# Fitting a helical minibinder to a PTS EIIB domain

A phenylalanine on a target helix, set between lysines and a neighbouring strand, marks this binding site. The target is a PTS EIIB type-4 domain-containing protein from Coriobacteriaceae, and the 67-residue binder meets it with two helices.

Target: MVELLRVDDRLLHGQVAYAWSKSLPINLIVIANDEVSQDKTAKATFALAKPAGMNLVISTIKKTIAFLGSEKARNYRALVLVNNLDDAAAIARSTEGISAINVGGMRECDGSKRYLPAVCLTPHDTEVIAALSHEGYEVYAQQVPSDTKTNLAGLLG

Starting binder: SAEDIRELIEDQDELFRELERYFLRAIREGGNGRHTREEAASMLREAREQHERFIEILREELERLEQ

Modelled complex:
Amino acid sequence: MVELLRVDDRLLHGQVAYAWSKSLPINLIVIANDEVSQDKTAKATFALAKPAGMNLVISTIKKTIAFLGSEKARNYRALVLVNNLDDAAAIARSTEGISAINVGGMRECDGSKRYLPAVCLTPHDTEVIAALSHEGYEVYAQQVPSDTKTNLAGLLG
Amino acid sequence: SAEDIRELIEDQDELFRELERYFLRAIREGGNGRHTREEAASMLREAREQHERFIEILREELERLEQ
Repeated sequence: MVELLRVDDRLLHGQVAYAWSKSLPINLIVIANDEVSQDKTAKATFALAKPAGMNLVISTIKKTIAFLGSEKARNYRALVLVNNLDDAAAIARSTEGISAINVGGMRECDGSKRYLPAVCLTPHDTEVIAALSHEGYEVYAQQVPSDTKTNLAGLLG
Repeated sequence: SAEDIRELIEDQDELFRELERYFLRAIREGGNGRHTREEAASMLREAREQHERFIEILREELERLEQ
């Protein structure tokens, strides 16, 4: 089952891996990204950042959805990482048991506005968040477990 | 699908082989800037055990899907 579906534009980095693996009963990390799945250098970097004692899957969005829908996936407690809200939406809509989407780090890019210290969103991002909220998903900002959650649909609305 | 799971198995095998090559090199060279020889050996043993268990689970799912 999916313990956390998280959007982070850096995907997996040491503080994220360490903090969340300590606070949640996670035994599997899934990096779901079509570009990274084809990039051997990026995959090696993420493999070395993995916390001890858990598995790492680096795969496309499609293969991730196939795995998460499998009976064997239910035996895992997964942290699923994507680097954009569109991919988070695709996974959430295609996977039973996901009701919330964590937004970690979203750095400034062309056309984005800063809504929180770690969260910059484009107009498209705000549309995706609104749609997910209307579908019943909680979309919240929380960089590390010690931060308070901030509901993004409420903040934007 | 069964094909998506089969491809995932292949991807995981490739990832493990890359990790294995990295750690074996560190062991042969007596360590490197990130890991001592002993750390690299311990991490390789853990990585192999985790990989073998995960692949077994994926193969069982593949068998289920192909029934």

All structures and binding effects here are computed estimates, not measurements. Each variant changes the best binder so far, called the template.

## Variant 1

Does p.Gln50Leu weaken the interaction? No, it is predicted to tighten greatly.

On binder helix 2, Gln50 only grazes target Gly53, Met54 and Asn55. Leucine packs against the first two and makes a backbone hydrogen bond to Asn55. A nonpolar side chain probably seats better beside this strand. This variant becomes the template.

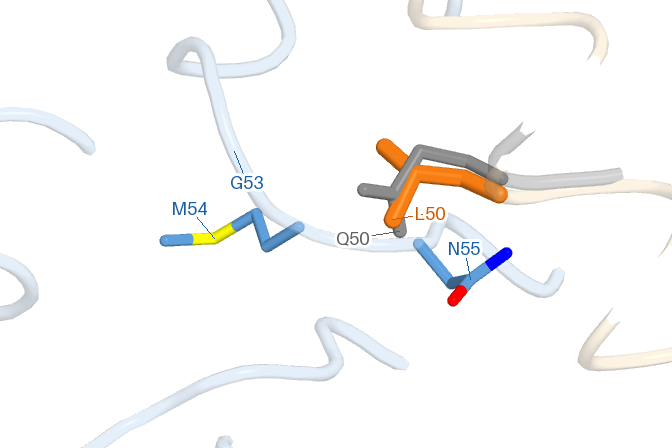
p.Gln50Leu beside target Gly53, Met54 and Asn55, with the old side chain gray, the new one orange and the target blue. Each close-up shows one of several predicted models, with close polar atoms joined by dashes; only those that persist from model to model count as bonds in the text.

## Variant 2

How would binding shift with p.Leu8Lys/p.Glu46Leu/p.Ile57Ala? It would likely weaken sharply.

No reliable pose emerges. In the template, Leu8 covers target Phe67, Glu46 hydrogen-bonds to the target's Gly53 backbone, and Ile57 meets target Lys72 and Tyr76. Putting a charge against the phenylalanine is one plausible cost.

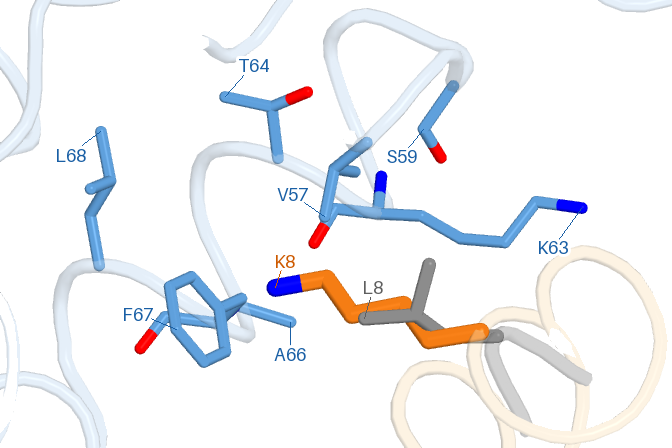
p.Leu8Lys near target Lys63, Ala66 and Phe67.

## Variant 3

Does p.Ser1Gly/p.Asp13Asn make the binder stick better? No, predicted binding is much worse.

Binder residue 1 skims target Ala66 either way, and residue 13, on helix 1, has no lasting target contact. The contacts do not explain this loss.

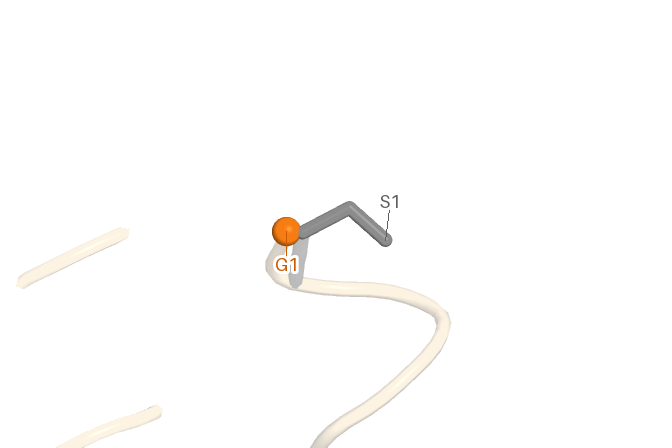
p.Ser1Gly, with no target residue close enough to draw.

## Variant 4

Should p.Gln12Ile/p.His51Asn be considered a downgrade? Yes, a large predicted downgrade.

Binder Gln12 hydrogen-bonds to the backbone of target Leu56, which an isoleucine side chain cannot do. Binder His51 only brushes target Asn55. The lost bond is the likelier cause, though the variant's placement is too uncertain to tell.

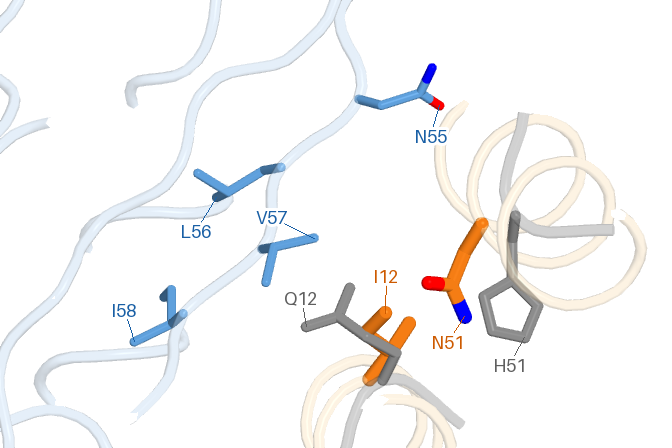
p.Gln12Ile/p.His51Asn beside target Asn55, Leu56, Val57 and Ile58.

## Variant 5

In which direction does p.Ser1Gly/p.Leu15Phe/p.Ile57Val shift affinity? Upward; affinity likely rises.

On binder helix 1, Phe15 keeps leucine's contacts with target Lys43 and Ile58 and adds Ala47, suggesting room for a broader nonpolar group. Binder Val57 still meets target Lys72 and Tyr76, and Gly1 remains peripheral. Binder Glu46 also gains a salt bridge to target Lys50. No change can be credited alone, and all three enter the template.

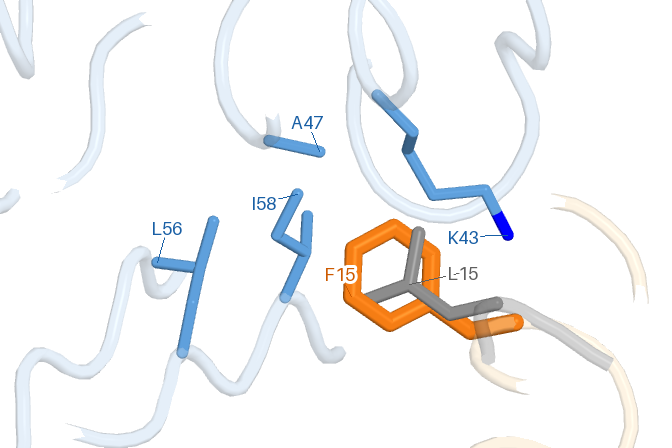
p.Leu15Phe among target Lys43, Ala47, Leu56 and Ile58.

## Variant 6

Does p.Asp11Asn/p.Glu14Thr weaken the interaction? Yes, it is predicted to weaken severely.

Two acids leave binder helix 1: Asp11, which pairs with target Lys63, and Glu14, which lies at the edge of target Lys40. No dependable complex results, perhaps because this lysine-rich surface needs opposing charge.

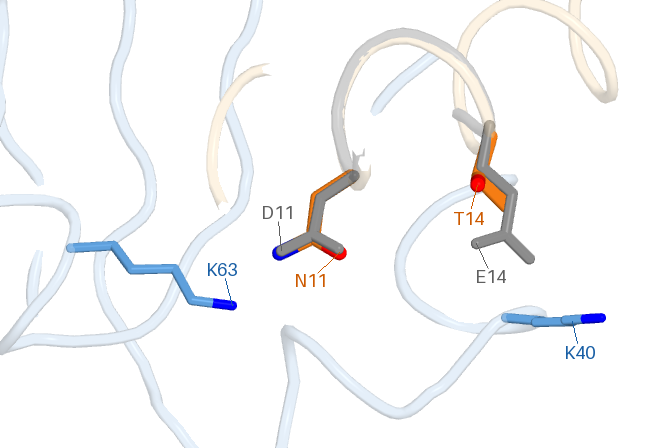
p.Asp11Asn/p.Glu14Thr near target Lys40 and Lys63.

## Variant 7

How would binding respond to p.Phe15Ile/p.Arg34Gln/p.Glu61Asp? It would likely fall steeply.

The binder loses the Phe15 ring and the loop arginine that rests on target Leu48. Aspartate may also be too short to copy binder Glu61, which hydrogen-bonds to the backbone of target Glu71 and Lys72. Without a trustworthy pose, these costs remain guesses.

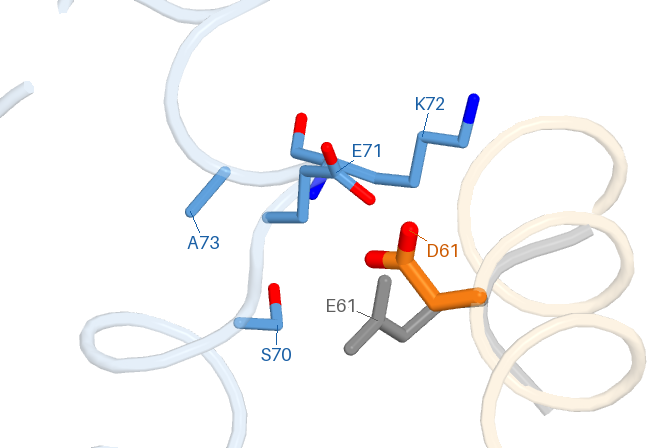
p.Glu61Asp near target Ser70, Glu71 and Lys72.

## Variant 8

Does p.Arg64His improve the binder's grip? No, predicted binding is far worse.

Near the end of binder helix 2, Arg64 packs against target Glu71 and forms a salt bridge with it. Histidine, shorter and mostly neutral, keeps only a hydrogen bond. As the sole change, it suggests that reach and positive charge matter here.

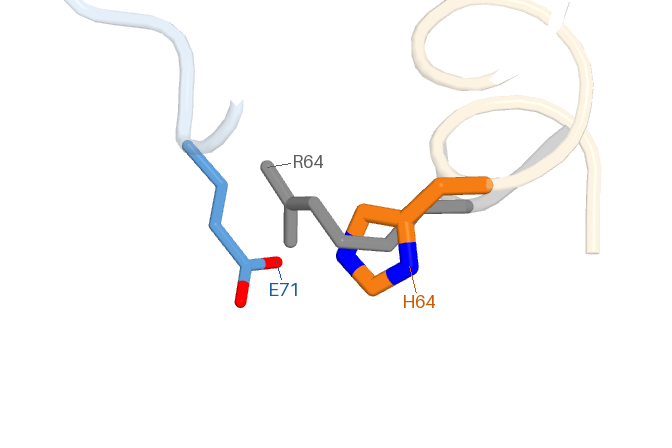
p.Arg64His beside target Glu71.

## Variant 9

Is p.Leu8Pro/p.Arg34Leu/p.Arg64Met a step down from the template? Yes, a large one in the prediction.

No convincing pose is found. Proline probably distorts binder helix 1 where Leu8 meets target Phe67, and methionine cannot form a salt bridge with target Glu71. Whether binder Leu34 could replace arginine against target Leu48 remains unknown.

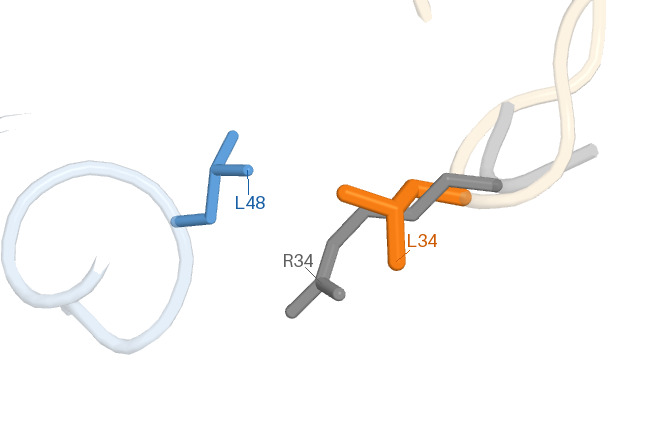
p.Arg34Leu near target Leu48.

## Variant 10

Which way does p.Gln12Tyr/p.Val57Ala move affinity? Downward; it likely drops a long way.

Binder Tyr12 packs on target Asn55 and Val57 and hydrogen-bonds to Asn55, but gives up the bond to the Leu56 backbone. Binder Ala57 keeps target Lys72 and loses Tyr76, while binder Glu61 loses its bond to the Lys72 backbone. The new contacts apparently cannot compensate.

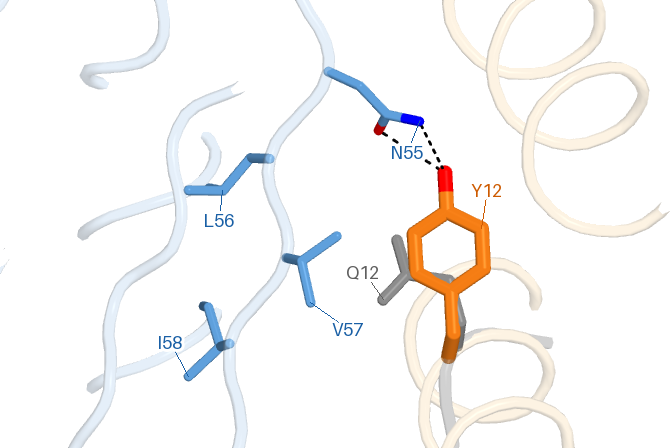
p.Gln12Tyr beside target Asn55, Leu56, Val57 and Ile58.

## Variant 11

Does p.Phe15Glu/p.Glu46Leu/p.Leu58Thr loosen the interaction? Yes, it is predicted to loosen greatly.

The pose becomes uncertain. Glutamate brings charge to the largely nonpolar patch under binder Phe15, and threonine offers target Phe67 less surface than binder Leu58. Leucine also cannot reproduce binder Glu46's bonds to target Lys50 and Gly53.

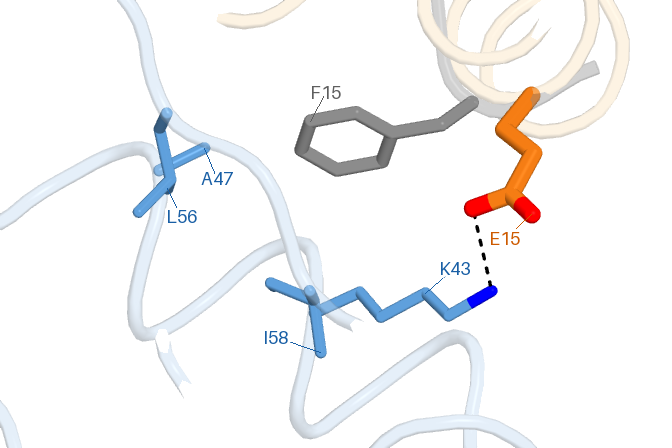
p.Phe15Glu among target Lys43, Ala47, Leu56 and Ile58.

## Variant 12

What would p.Leu8Lys/p.Leu50Thr/p.Val57Tyr do to binding? It would probably weaken markedly.

Three aliphatic binder contacts change together, and no credible pose remains. Lysine faces target Phe67, threonine offers less packing against target Met54 and Asn55, and tyrosine may crowd target Lys72 and Tyr76.

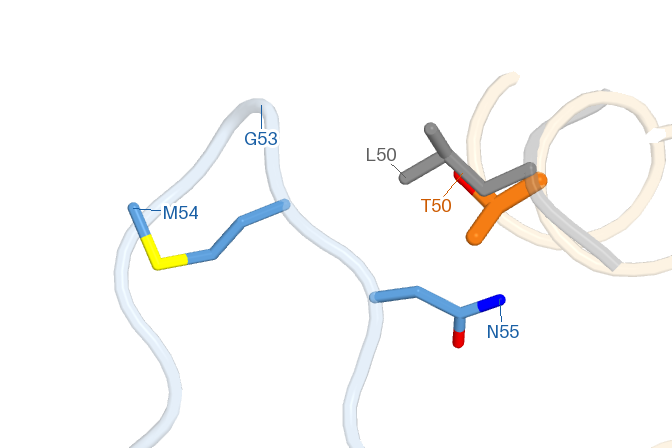
p.Leu50Thr near target Gly53, Met54 and Asn55.

## Variant 13

Does p.Arg34Asn/p.Phe54Tyr help the binder hold on? No, predicted binding is much poorer.

On binder helix 2, Phe54 nestles among target Leu28, Val57, Phe67 and Tyr76, where an added hydroxyl may be hard to bury. Binder Asn34 may also fall short of target Leu48. Neither idea can be checked, because the pose is unreliable.

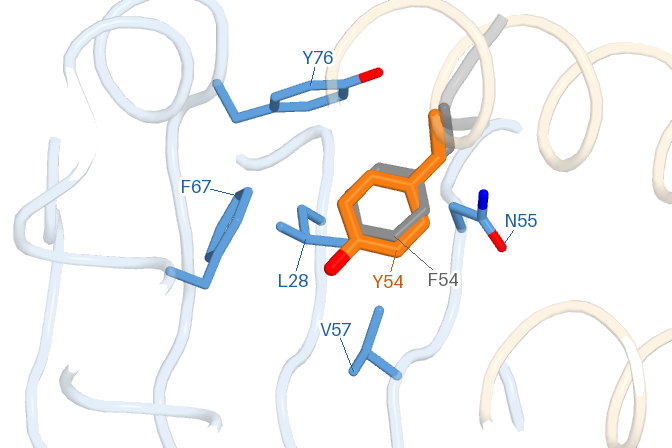
p.Phe54Tyr among target Leu28, Val57, Phe67 and Tyr76.

## Variant 14

Should p.Ala47Glu/p.Arg53Lys count as a downgrade? No, it is a predicted upgrade.

On binder helix 2, Ala47 has no steady target contact, whereas Glu47 takes over the salt bridge to target Lys50 from binder Glu46. Binder residue 53 only skims target Tyr76 either way. Binder Leu50 and Phe54 regain contacts with target Gly53 and Asn55, respectively. A better-placed acid may explain the gain, though it is not tested alone. Both changes join the template.

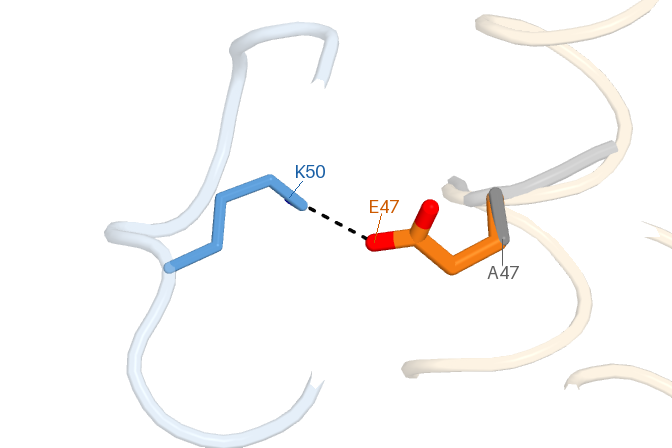
p.Ala47Glu beside target Lys50.

## Variant 15

Where does p.Glu18Asp/p.Glu47Leu/p.Leu50Gln take affinity? Downward; it likely drops.

Binder Asp18 preserves the salt bridge to target Lys40, but Leu47 abandons the one to target Lys50. Binder Gln50 keeps the backbone bond to target Asn55 yet stops packing on Gly53. Either loss could contribute.

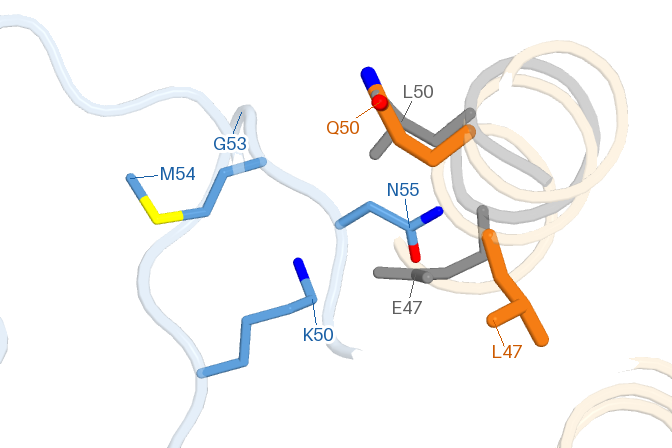
p.Glu47Leu/p.Leu50Gln near target Lys50, Gly53, Met54 and Asn55.

## Variant 16

Does p.Leu58Tyr/p.Glu61Gly weaken the interaction? Yes, the predicted weakening is large.

The binder has no clear placement. Tyrosine may be too bulky where binder Leu58 meets target Phe67. Glycine removes the side chain that contacts target Ser70 and Lys72, and may destabilize helix 2.

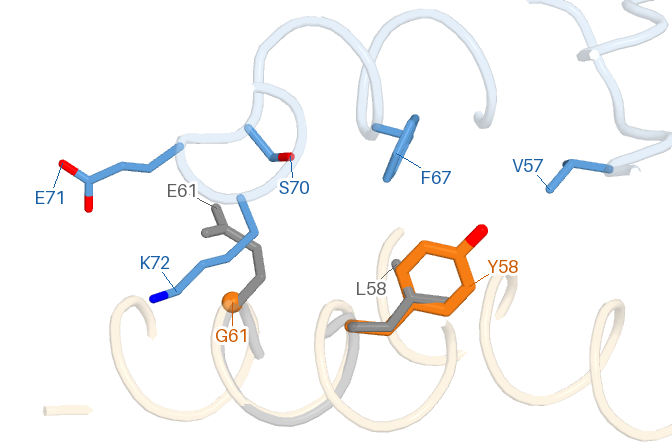
p.Leu58Tyr/p.Glu61Gly near target Phe67, Ser70 and Lys72.

## Variant 17

How would binding shift with p.Gln12His/p.Leu50Gln? It would likely weaken substantially.

Binder His12 touches target Val57 but loses the bond to the Leu56 backbone. Binder Gln50 loses target Gly53, Met54 and the backbone bond to Asn55, keeping only packing on Asn55. Binder Phe15 and Phe54 also shed contacts, suggesting a looser fit along the strand.

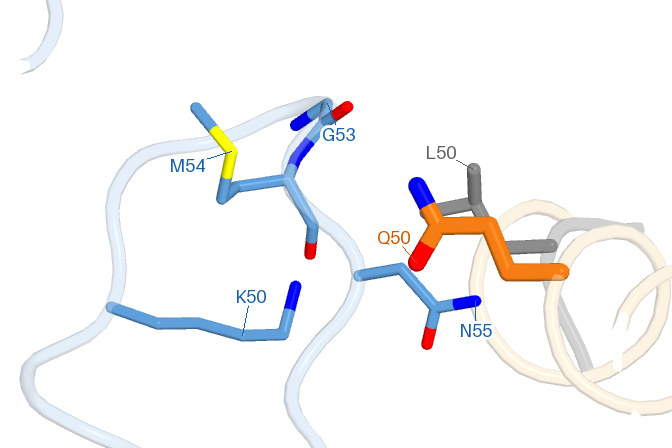
p.Leu50Gln near target Gly53, Met54 and Asn55.

## What the target wants

Variant 14 is the best design, with a confidently modelled interface and much better predicted binding than the start. It carries p.Ser1Gly/p.Leu15Phe/p.Ala47Glu/p.Gln50Leu/p.Arg53Lys/p.Ile57Val.

Final binder: GAEDIRELIEDQDEFFRELERYFLRAIREGGNGRHTREEAASMLREERELHEKFIEVLREELERLEQ

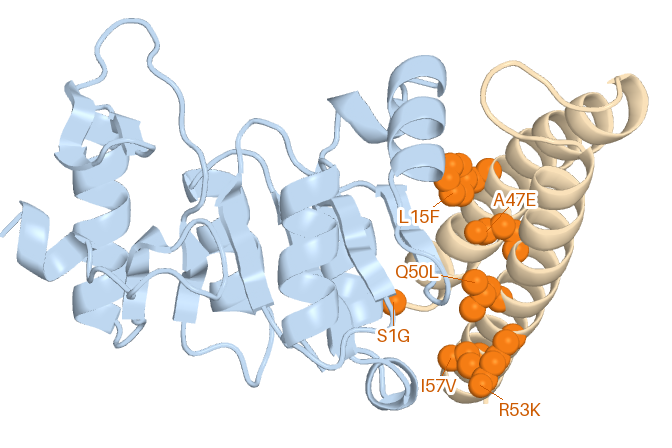
The final complex, with the target pale blue, the binder pale orange and the changed side chains as orange spheres.

The predictions favor a nonpolar centre: binder Leu8, Phe54 and Leu58 around target Phe67, Phe15 over target Ala47 and Ile58, Leu50 against target Met54, and a medium aliphatic residue at 57 beside target Tyr76.

Around it, they favor binder acids at 11, 18 and 47 for target Lys63, Lys40 and Lys50, and binder Arg64 for target Glu71. Binder Gln12, Glu46 and Glu61 supply hydrogen bonds to the target backbone, and Arg34 rests on target Leu48.

The evidence is firmest for Leu50 and Arg64, the only positions changed alone. More tentatively, the predictions argue against putting charge or hydroxyls in the centre, proline or glycine within the helices, or side chains that forfeit those salt bridges and backbone bonds.